# Editing a minibinder against Vps25

The target was metazoan vacuolar protein-sorting-associated protein 25 (Vps25).

Target sequence: MSFEWPWQYNFPPFFTLQPNVDTRQKQLAAWCSLVLSYCRHRKLYTLDVLEAQESPVFNNKKIERKLSVEAIQVVFEELRKKGNLEWLDKNKSRCLIMWRRPEEWGKLIYQWVSKNGMVNSVFTLYELANGDDTEKEEFHGLEDWMLLRSLQALQTDGKAEIITMDDGKGVKFF

Starting binder sequence: MTEEEIEEFIELVEEFLESNDEESLEMAMEMYYYELDDYYELISRVKNPKLKEIMLIVYEELENQ

Modelled complex:
């Protein structure tokens, strides 16, 4: 499925932080929405700011406009305030992107387990994220850190127990 | 702005108006207000009365801040 760009993406002033506070708030909201939908479309869970600047989301080559590194950091800080981003370093150069929160991922995983009658079964994390049985599921391909946070949310709700195995982790659903 | 740039701007915005709502057009004009040196002068060049009205609303809102 092709990605649908919002109308703002084709307007050159969108790529310069606006000086008026009210206008900038609307601009940042649109950027946050765009970043989250782009990352969902591309299945991106981590970003490096300099690499992201050269990607299509921040670099519209058709109109020759690119969001500055400083502006990207402003957008990402707004995403952090909303709970959709976590900085990995003090210089704000790398981050985790949570276009879907761990609790929501946990619900999708539990629904799949319940639908297939696999409550009380034990899974490895690999079987959930990369196993043949989950190949069609949206959570297939989740990075380990997001999968673990999602399972921890289920454990807090009493719906799963994370189990330490030889060189890895497993999970049992209830 | 050159005469060609003015014509391209007006064409772009009038095309946008045909396919988008007025709220989106207001946001677009707010962004252009700070980008264009001659925003108020450009209002006089606009023939479409709806677009002219929206540009004037945006101009007055931002000039009073």
């Amino acid at each position: 499925m092709s990605f649908e760009w919002p109308w703002q993406y084709n307007f050159p002033p969108f790529f310069t932080l606006q000086p008026n506070v009210d206008t900038r708030q609307k601009q940042l909201a649109a950027w946050c929405s765009l970043v989250l939908s782009y990352c969902r479309h591309r299945k991106l869970y981590t970003l490096d700011v300099l690499e992201a600047q050269e990607s299509p989301v921040f670099n519209n080559k058709k109109i020759e406009r690119k969001l500055s590194v400083e502006a990207i950091q402003v957008v990402f800080e707004e995403l952090r305030k909303k709970g959709n981003l976590e900085w990995l370093d003090k210089n704000k150069s790398r981050c985790l992107i949570m276009w879907r929160r761990p609790e929501e991922w946990g619900k999708l995983i539990y629904q799949w387990v319940s639908k297939n009658g696999m409550v009380n079964s034990v899974f490895t994390l690999y079987e959930l994220a990369n196993g043949d049985d989950t190949e069609k599921e949206e959570f297939h391909g989740l990075e380990d850190w997001m999968l673990l946070r999602s399972l921890q949310a289920l454990q807090t709700d009493g719906k799963a127990e994370i189990i330490t195995m030889d060189d890895g982790k497993g999970v049992k659903f209830f | 702005m050159t005469e060609e740039e003015i014509e391209e701007f007006i064409e772009l915005v009038e095309e946008f108006l045909e396919s988008n709502d007025e709220e989106s057009l207001e946001m677009a004009m707010e962004m252009y207000y700070y980008e264009l040196d001659d925003y108020y002068e450009l209002i006089s060049r606009v023939k479409n009365p709806k677009l002219k009205e929206i540009m004037l609303i945006v101009y007055e809102e931002l000039e009073n801040q």

Every structure and outcome here reflects a computational prediction of the interface, not a laboratory measurement.

## Round 1: E35M

With E35M, the binder was expected to bind less tightly than the starting design. E35, on the binder's second helix, had rested against target P13, but with methionine there the complex could not be modelled reliably. The glutamate's charge may have mattered, since methionine offered similar reach without it. The edit was dropped.

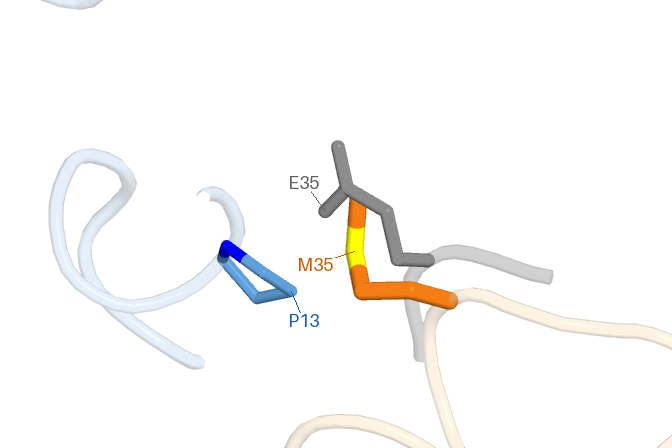
E35M beside target P13, with the old side chain in gray, the new one in orange and the target in blue. In every panel, a dashed line is a polar contact in that particular model; the description keeps to bonds found in a majority of the models.

## Round 2: I57K

Predicted binding with I57K stayed about level. Position 57, on the binder's fourth helix, made no lasting contact with the target as either isoleucine or lysine, which probably explained why a new positive charge mattered so little. The starting design remained the running best.

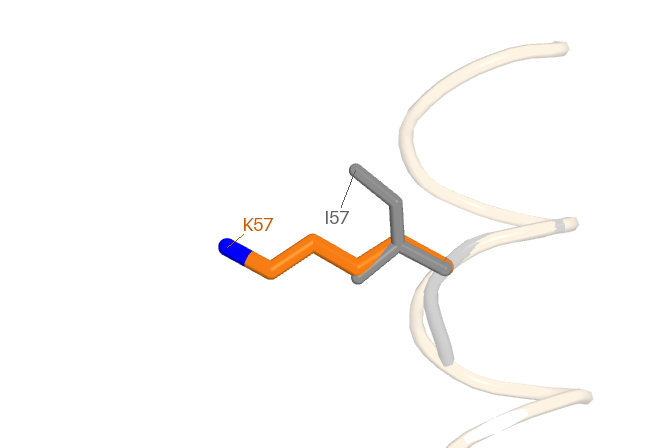
I57K, with no target residue near enough to be drawn.

## Round 3: Y34Q

Y34Q seemed to hurt predicted binding. On the second helix, Y34 had lain against P19 and N20 in a target loop and formed a hydrogen bond with N20. The glutamine variant had no dependable binding mode. Glutamine can also form hydrogen bonds, so the loss suggested that the ring's shape or reach was important. Tyrosine was retained.

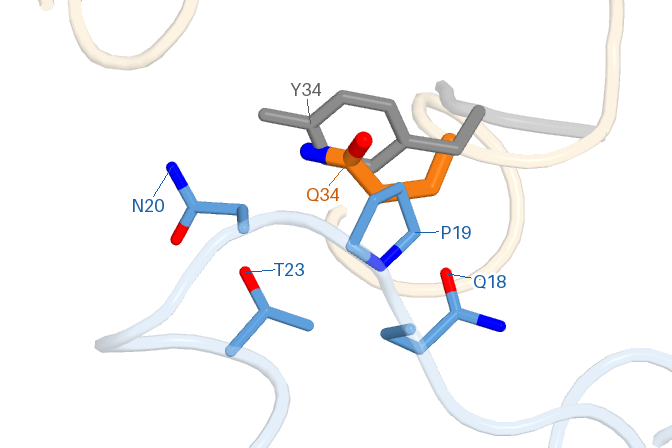
Y34Q near target Q18, P19, N20 and T23.

## Round 4: M31I

Carrying M31I, the binder was impaired in predicted binding relative to the running best. M31, also on the second helix, had nestled among target W7, P13, F14 and Q18, whereas isoleucine left the binder's placement uncertain. Both are hydrophobic, but isoleucine is shorter and branches near the backbone, so it probably could not follow methionine's path. The edit was discarded.

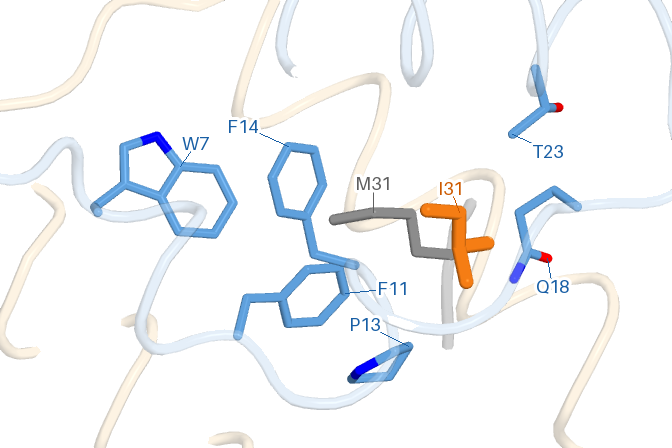
M31I among target W7, F11, P13, F14, Q18 and T23.

## Round 5: L62V

The L62V mutant was predicted to bind less avidly than the running best. L62, on the fourth helix, had only grazed target N20 and T23, and with valine no trustworthy complex emerged. A shorter side chain may have withdrawn even that marginal contact, and valine is also less comfortable in a helix. Leucine stayed.

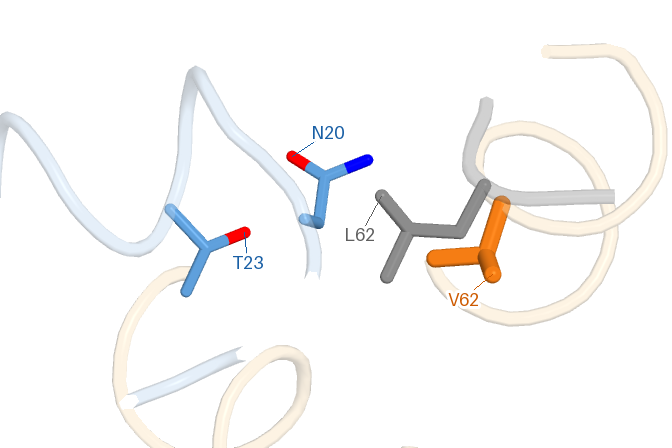
L62V near target N20 and T23.

## Round 6: F16W

With F16W, the binder was expected to hold the target less tightly. F16, on the binder's first helix, had packed against the aromatic target residues W7 and F11. The tryptophan variant could not be positioned with confidence. Its larger double ring may have fitted poorly in a space that suited phenylalanine, and it was not adopted.

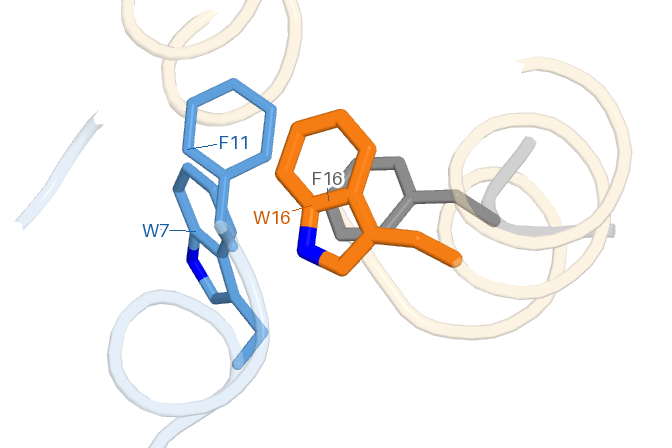
F16W beside target W7 and F11.

## Round 7: L62F

Predicted binding went up with L62F. Where leucine had merely brushed target N20 and T23, phenylalanine packed against N20. Elsewhere, binder L12 gained contact with target F11, while binder Y34 no longer packed on N20. The larger, flat side chain probably spanned a gap to the target loop, consistent with the earlier loss on shortening it. L62F entered the running best.

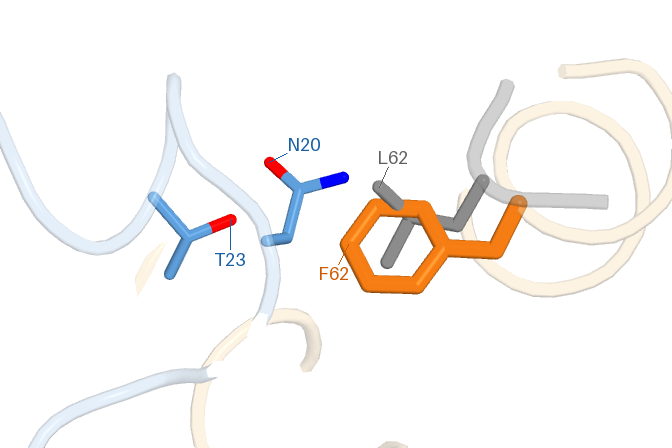
L62F near target N20 and T23.

## Round 8: Y34M

Y34M appeared to hurt predicted binding badly. In the running best, binder Y34 still lay against target P19, but methionine gave no credible bound arrangement. Aromatic rings stack well on proline, and neither a polar nor a hydrophobic flexible chain had replaced this one, suggesting that the ring itself counted. The edit was rejected.

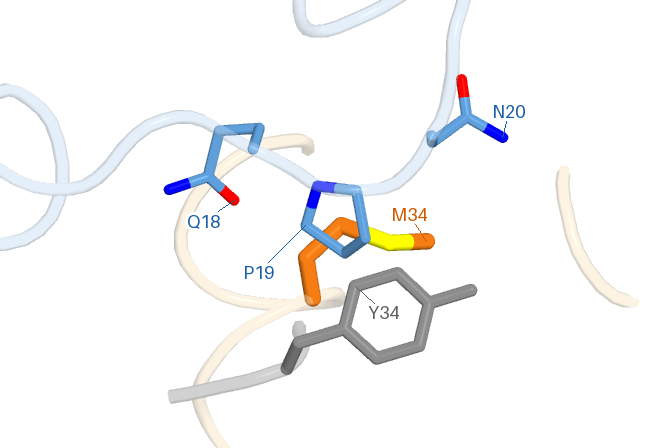
Y34M near target Q18, P19 and N20.

## Round 9: F62E

Carrying F62E, the binder was severely impaired in predicted binding compared with the running best. Binder F62 had packed on target N20, and with glutamate the model found no convincing complex. Although N20 is polar, its flat amide apparently suited a broad nonpolar face better than a charged group that is costly to remove from water. Phenylalanine was kept.

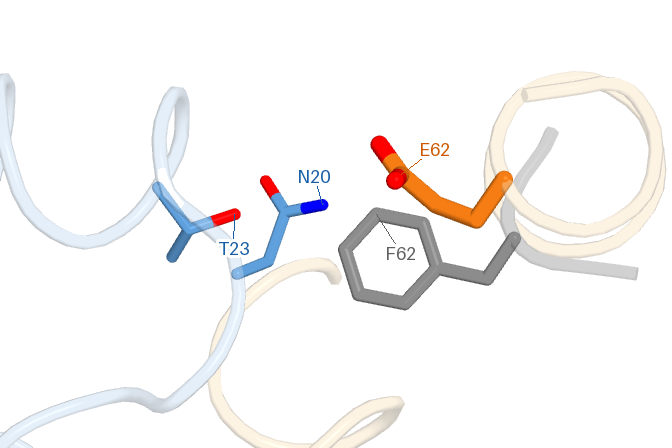
F62E near target N20 and T23.

## Round 10: F16M

The F16M mutant was expected to bind less avidly than the running best. Methionine kept the contact with target W7 but lost F11, as did binder L12. Binder M27 and M31 gained contacts with target Q27 and F11, respectively, without making up the difference. A flexible chain was probably a poorer partner than phenylalanine for this aromatic patch. The edit was set aside.

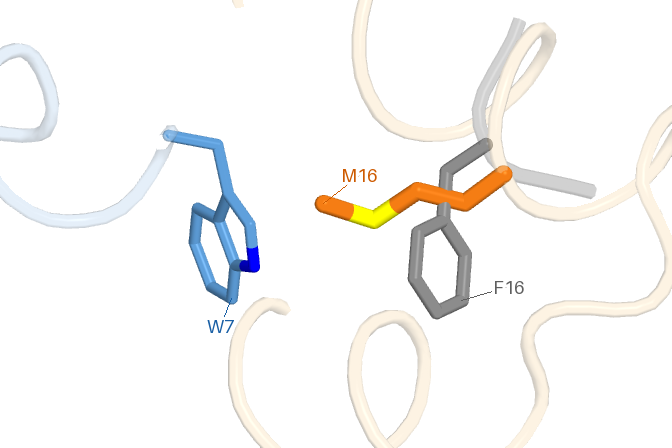
F16M beside target W7, with the old binder laid onto the new pose.

## Round 11: E30L

With E30L, the binder was predicted to bind far less tightly. E30, on the second helix, had formed a salt bridge with target K26, and had both packed against and hydrogen-bonded to target T23. The leucine variant had no reliable placement. Leucine could supply neither polar interaction, which likely accounted for the loss. Glutamate stayed.

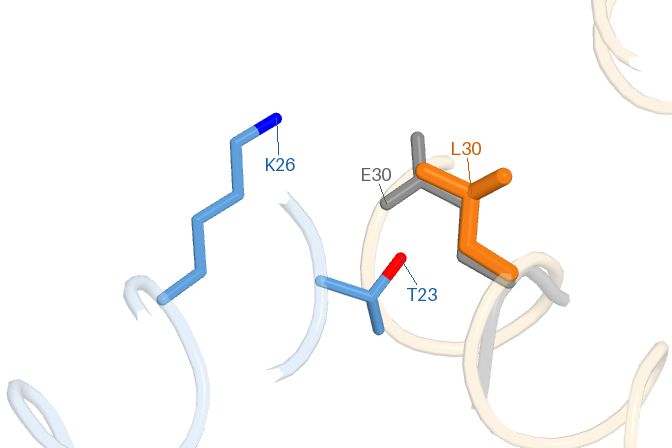
E30L beside target T23 and K26.

## Round 12: Y32M

Predicted binding went down with Y32M. At this second-helix position, methionine touched target F11 and P13 just as tyrosine had. Meanwhile, target F11 gained binder M31 as a partner and lost binder F16. The contacts alone did not explain the decline, though a rigid ring may have covered the surface better. The edit was not kept.

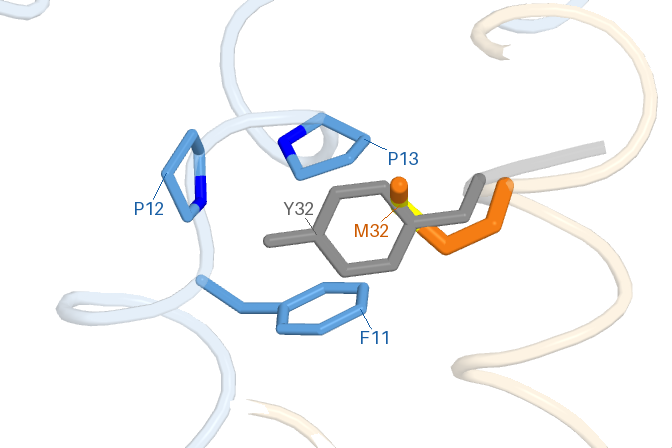
Y32M near target F11, P12 and P13.

## Round 13: M27F

M27F seemed to help predicted binding. On the binder's second helix, methionine had contacted target W7 and K26; phenylalanine kept both and also reached target T23 and Q27. The ring plausibly filled the space between the tryptophan and the neighboring target helix more completely. M27F joined L62F in the running best.

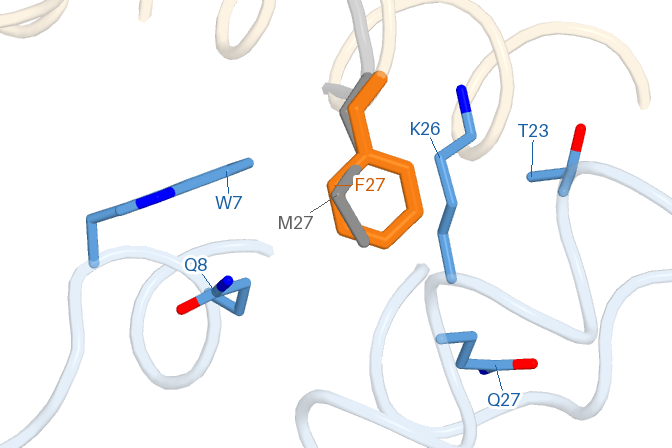
M27F among target W7, Q8, T23, K26 and Q27.

## Round 14: M31Y

Carrying M31Y, the binder fell far below the running best in predicted binding. Methionine had fitted among target W7, P13, F14 and Q18, but tyrosine yielded no well-defined complex. Together with the isoleucine result, this suggested a confined site that accepted a slender, flexible chain better than a branch or a bulky ring. Methionine was retained.

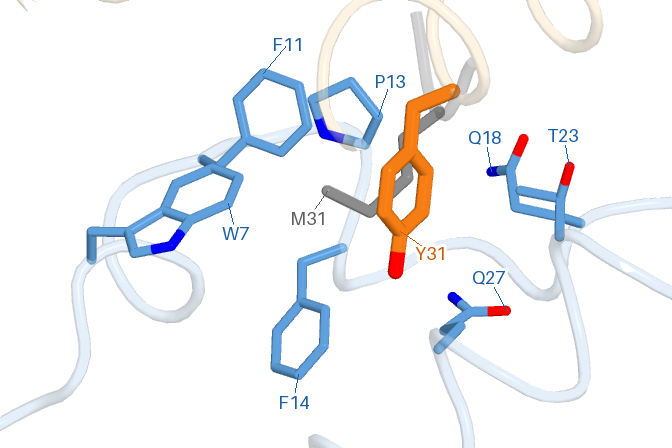
M31Y among target W7, F11, P13, F14, Q18, T23 and Q27.

## Round 15: Y32L

The Y32L mutant was predicted to bind less avidly than the running best. Binder Y32 had packed against target F11 and P13, which leucine only skimmed. As with Y32M, target F11 gained binder M31 and lost binder F16. Both replacements were hydrophobic, so the site seemed to want tyrosine's broad ring in particular. The edit was dropped.

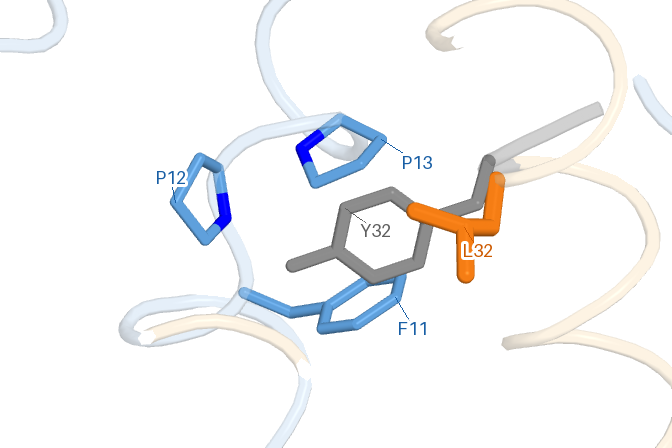
Y32L near target F11, P12 and P13.

## Round 16: E53A

With E53A, the binder was expected to bind about as tightly as before. Neither glutamate nor alanine at this fourth-helix position engaged the target consistently, so removing the charge presumably took nothing from the interface. The running best was unchanged.

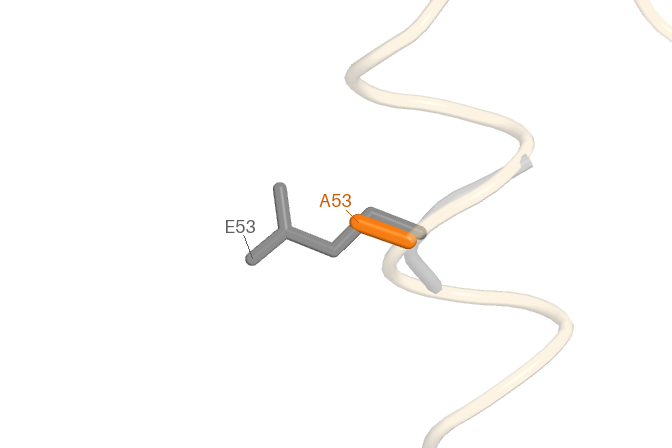
E53A, with no target residue within drawing range.

## Round 17: F27W

Predicted binding went down with F27W. The binder's tryptophan kept target W7 and K26 and reached Q8 and A30, but gave up T23 and Q27. The larger ring apparently sat differently, trading away the very contacts that phenylalanine had added over methionine. More bulk did not mean a better fit, and phenylalanine stayed.

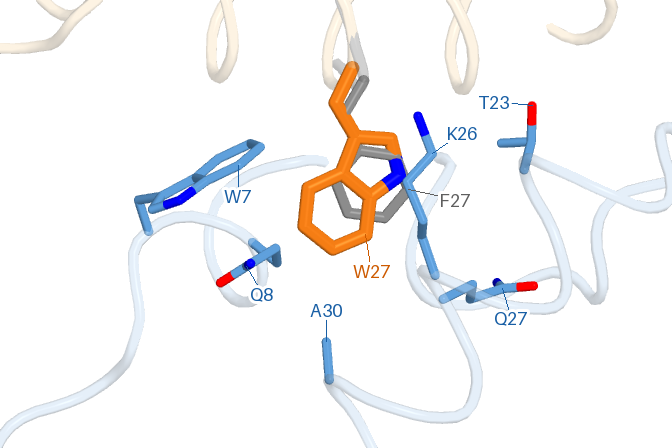
F27W among target W7, Q8, T23, K26, Q27 and A30.

## Round 18: L51A

L51A appeared to help predicted binding. Position 51, on the fourth helix, had no persistent target contact before or after. Elsewhere, binder F9 and M31 gained target F11, binder L12 gained target W7, and binder F16 lost F11. The smaller side chain may have let the binder's helices settle differently, but the contacts did not establish a cause. L51A was carried forward.

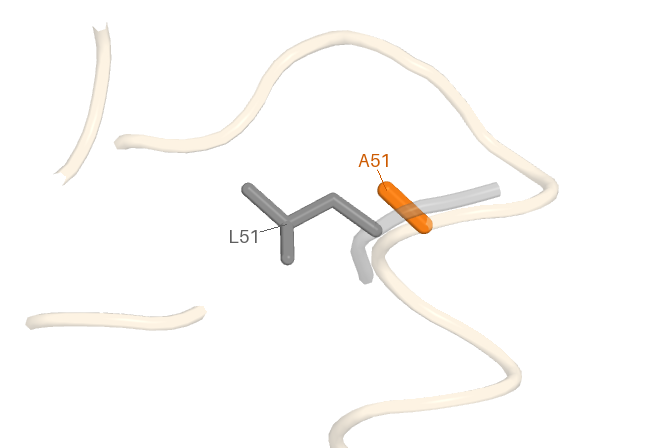
L51A, with the old binder laid onto the new pose and no target residue close enough to be drawn.

## Round 19: F16L

Carrying F16L, the binder was greatly impaired in predicted binding relative to the running best. Binder F16 had packed against target W7, whereas leucine scarcely reached it. Binder Y34 regained contact with target N20, but this did not compensate. With tryptophan and methionine also faring worse, the position seemed to need both the size and the flat shape of phenylalanine. The edit was rejected.

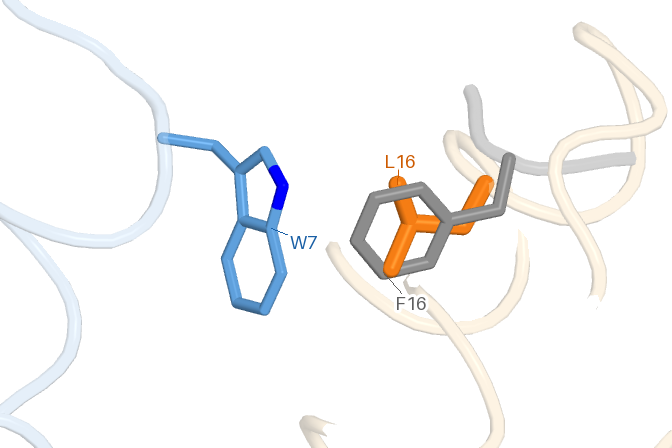
F16L beside target W7.

## The final design

The best design combined M27F, L51A and L62F. It was predicted to bind far better than the starting design, and its interface was modelled with confidence.

Final binder sequence: MTEEEIEEFIELVEEFLESNDEESLEFAMEMYYYELDDYYELISRVKNPKAKEIMLIVYEEFENQ

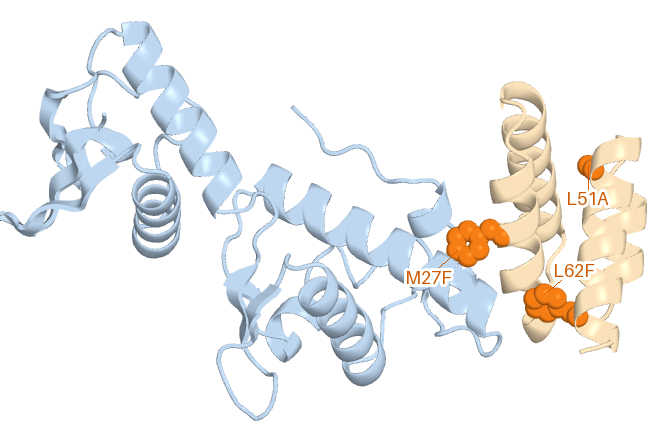
The final complex, with the target in pale blue, the binder in pale orange and the side chains that differ from the start as orange spheres.

## What the target wanted from a binder

The predictions favored close-fitting, largely aromatic packing around target W7, F11 and P13, with the binder's second helix carrying most of the interface. The preferred binder residues were phenylalanine at 16 against W7, phenylalanine at 27 between W7 and the target helix bearing K26, slender methionine at 31, and tyrosine at 32 over F11 and P13. Binder F9, L12, S24 and A28 also lined this patch but were never varied.

At the target's P19 and N20 loop, the predictions favored rings again: tyrosine at binder position 34 and phenylalanine at 62. They also favored keeping binder E30, paired with target T23 and K26, and binder E35, which touched target P13 and formed a salt bridge with target R65 in the final model. Away from the interface, alanine was preferred at binder position 51, while the edits at 53 and 57 made little difference.

The changes to avoid, according to the predictions, were swapping the interface rings for nonaromatic chains, enlarging binder positions 16 or 27 to tryptophan, placing a branch or ring at 31, shortening or negatively charging 62, and making the glutamates at 30 or 35 hydrophobic.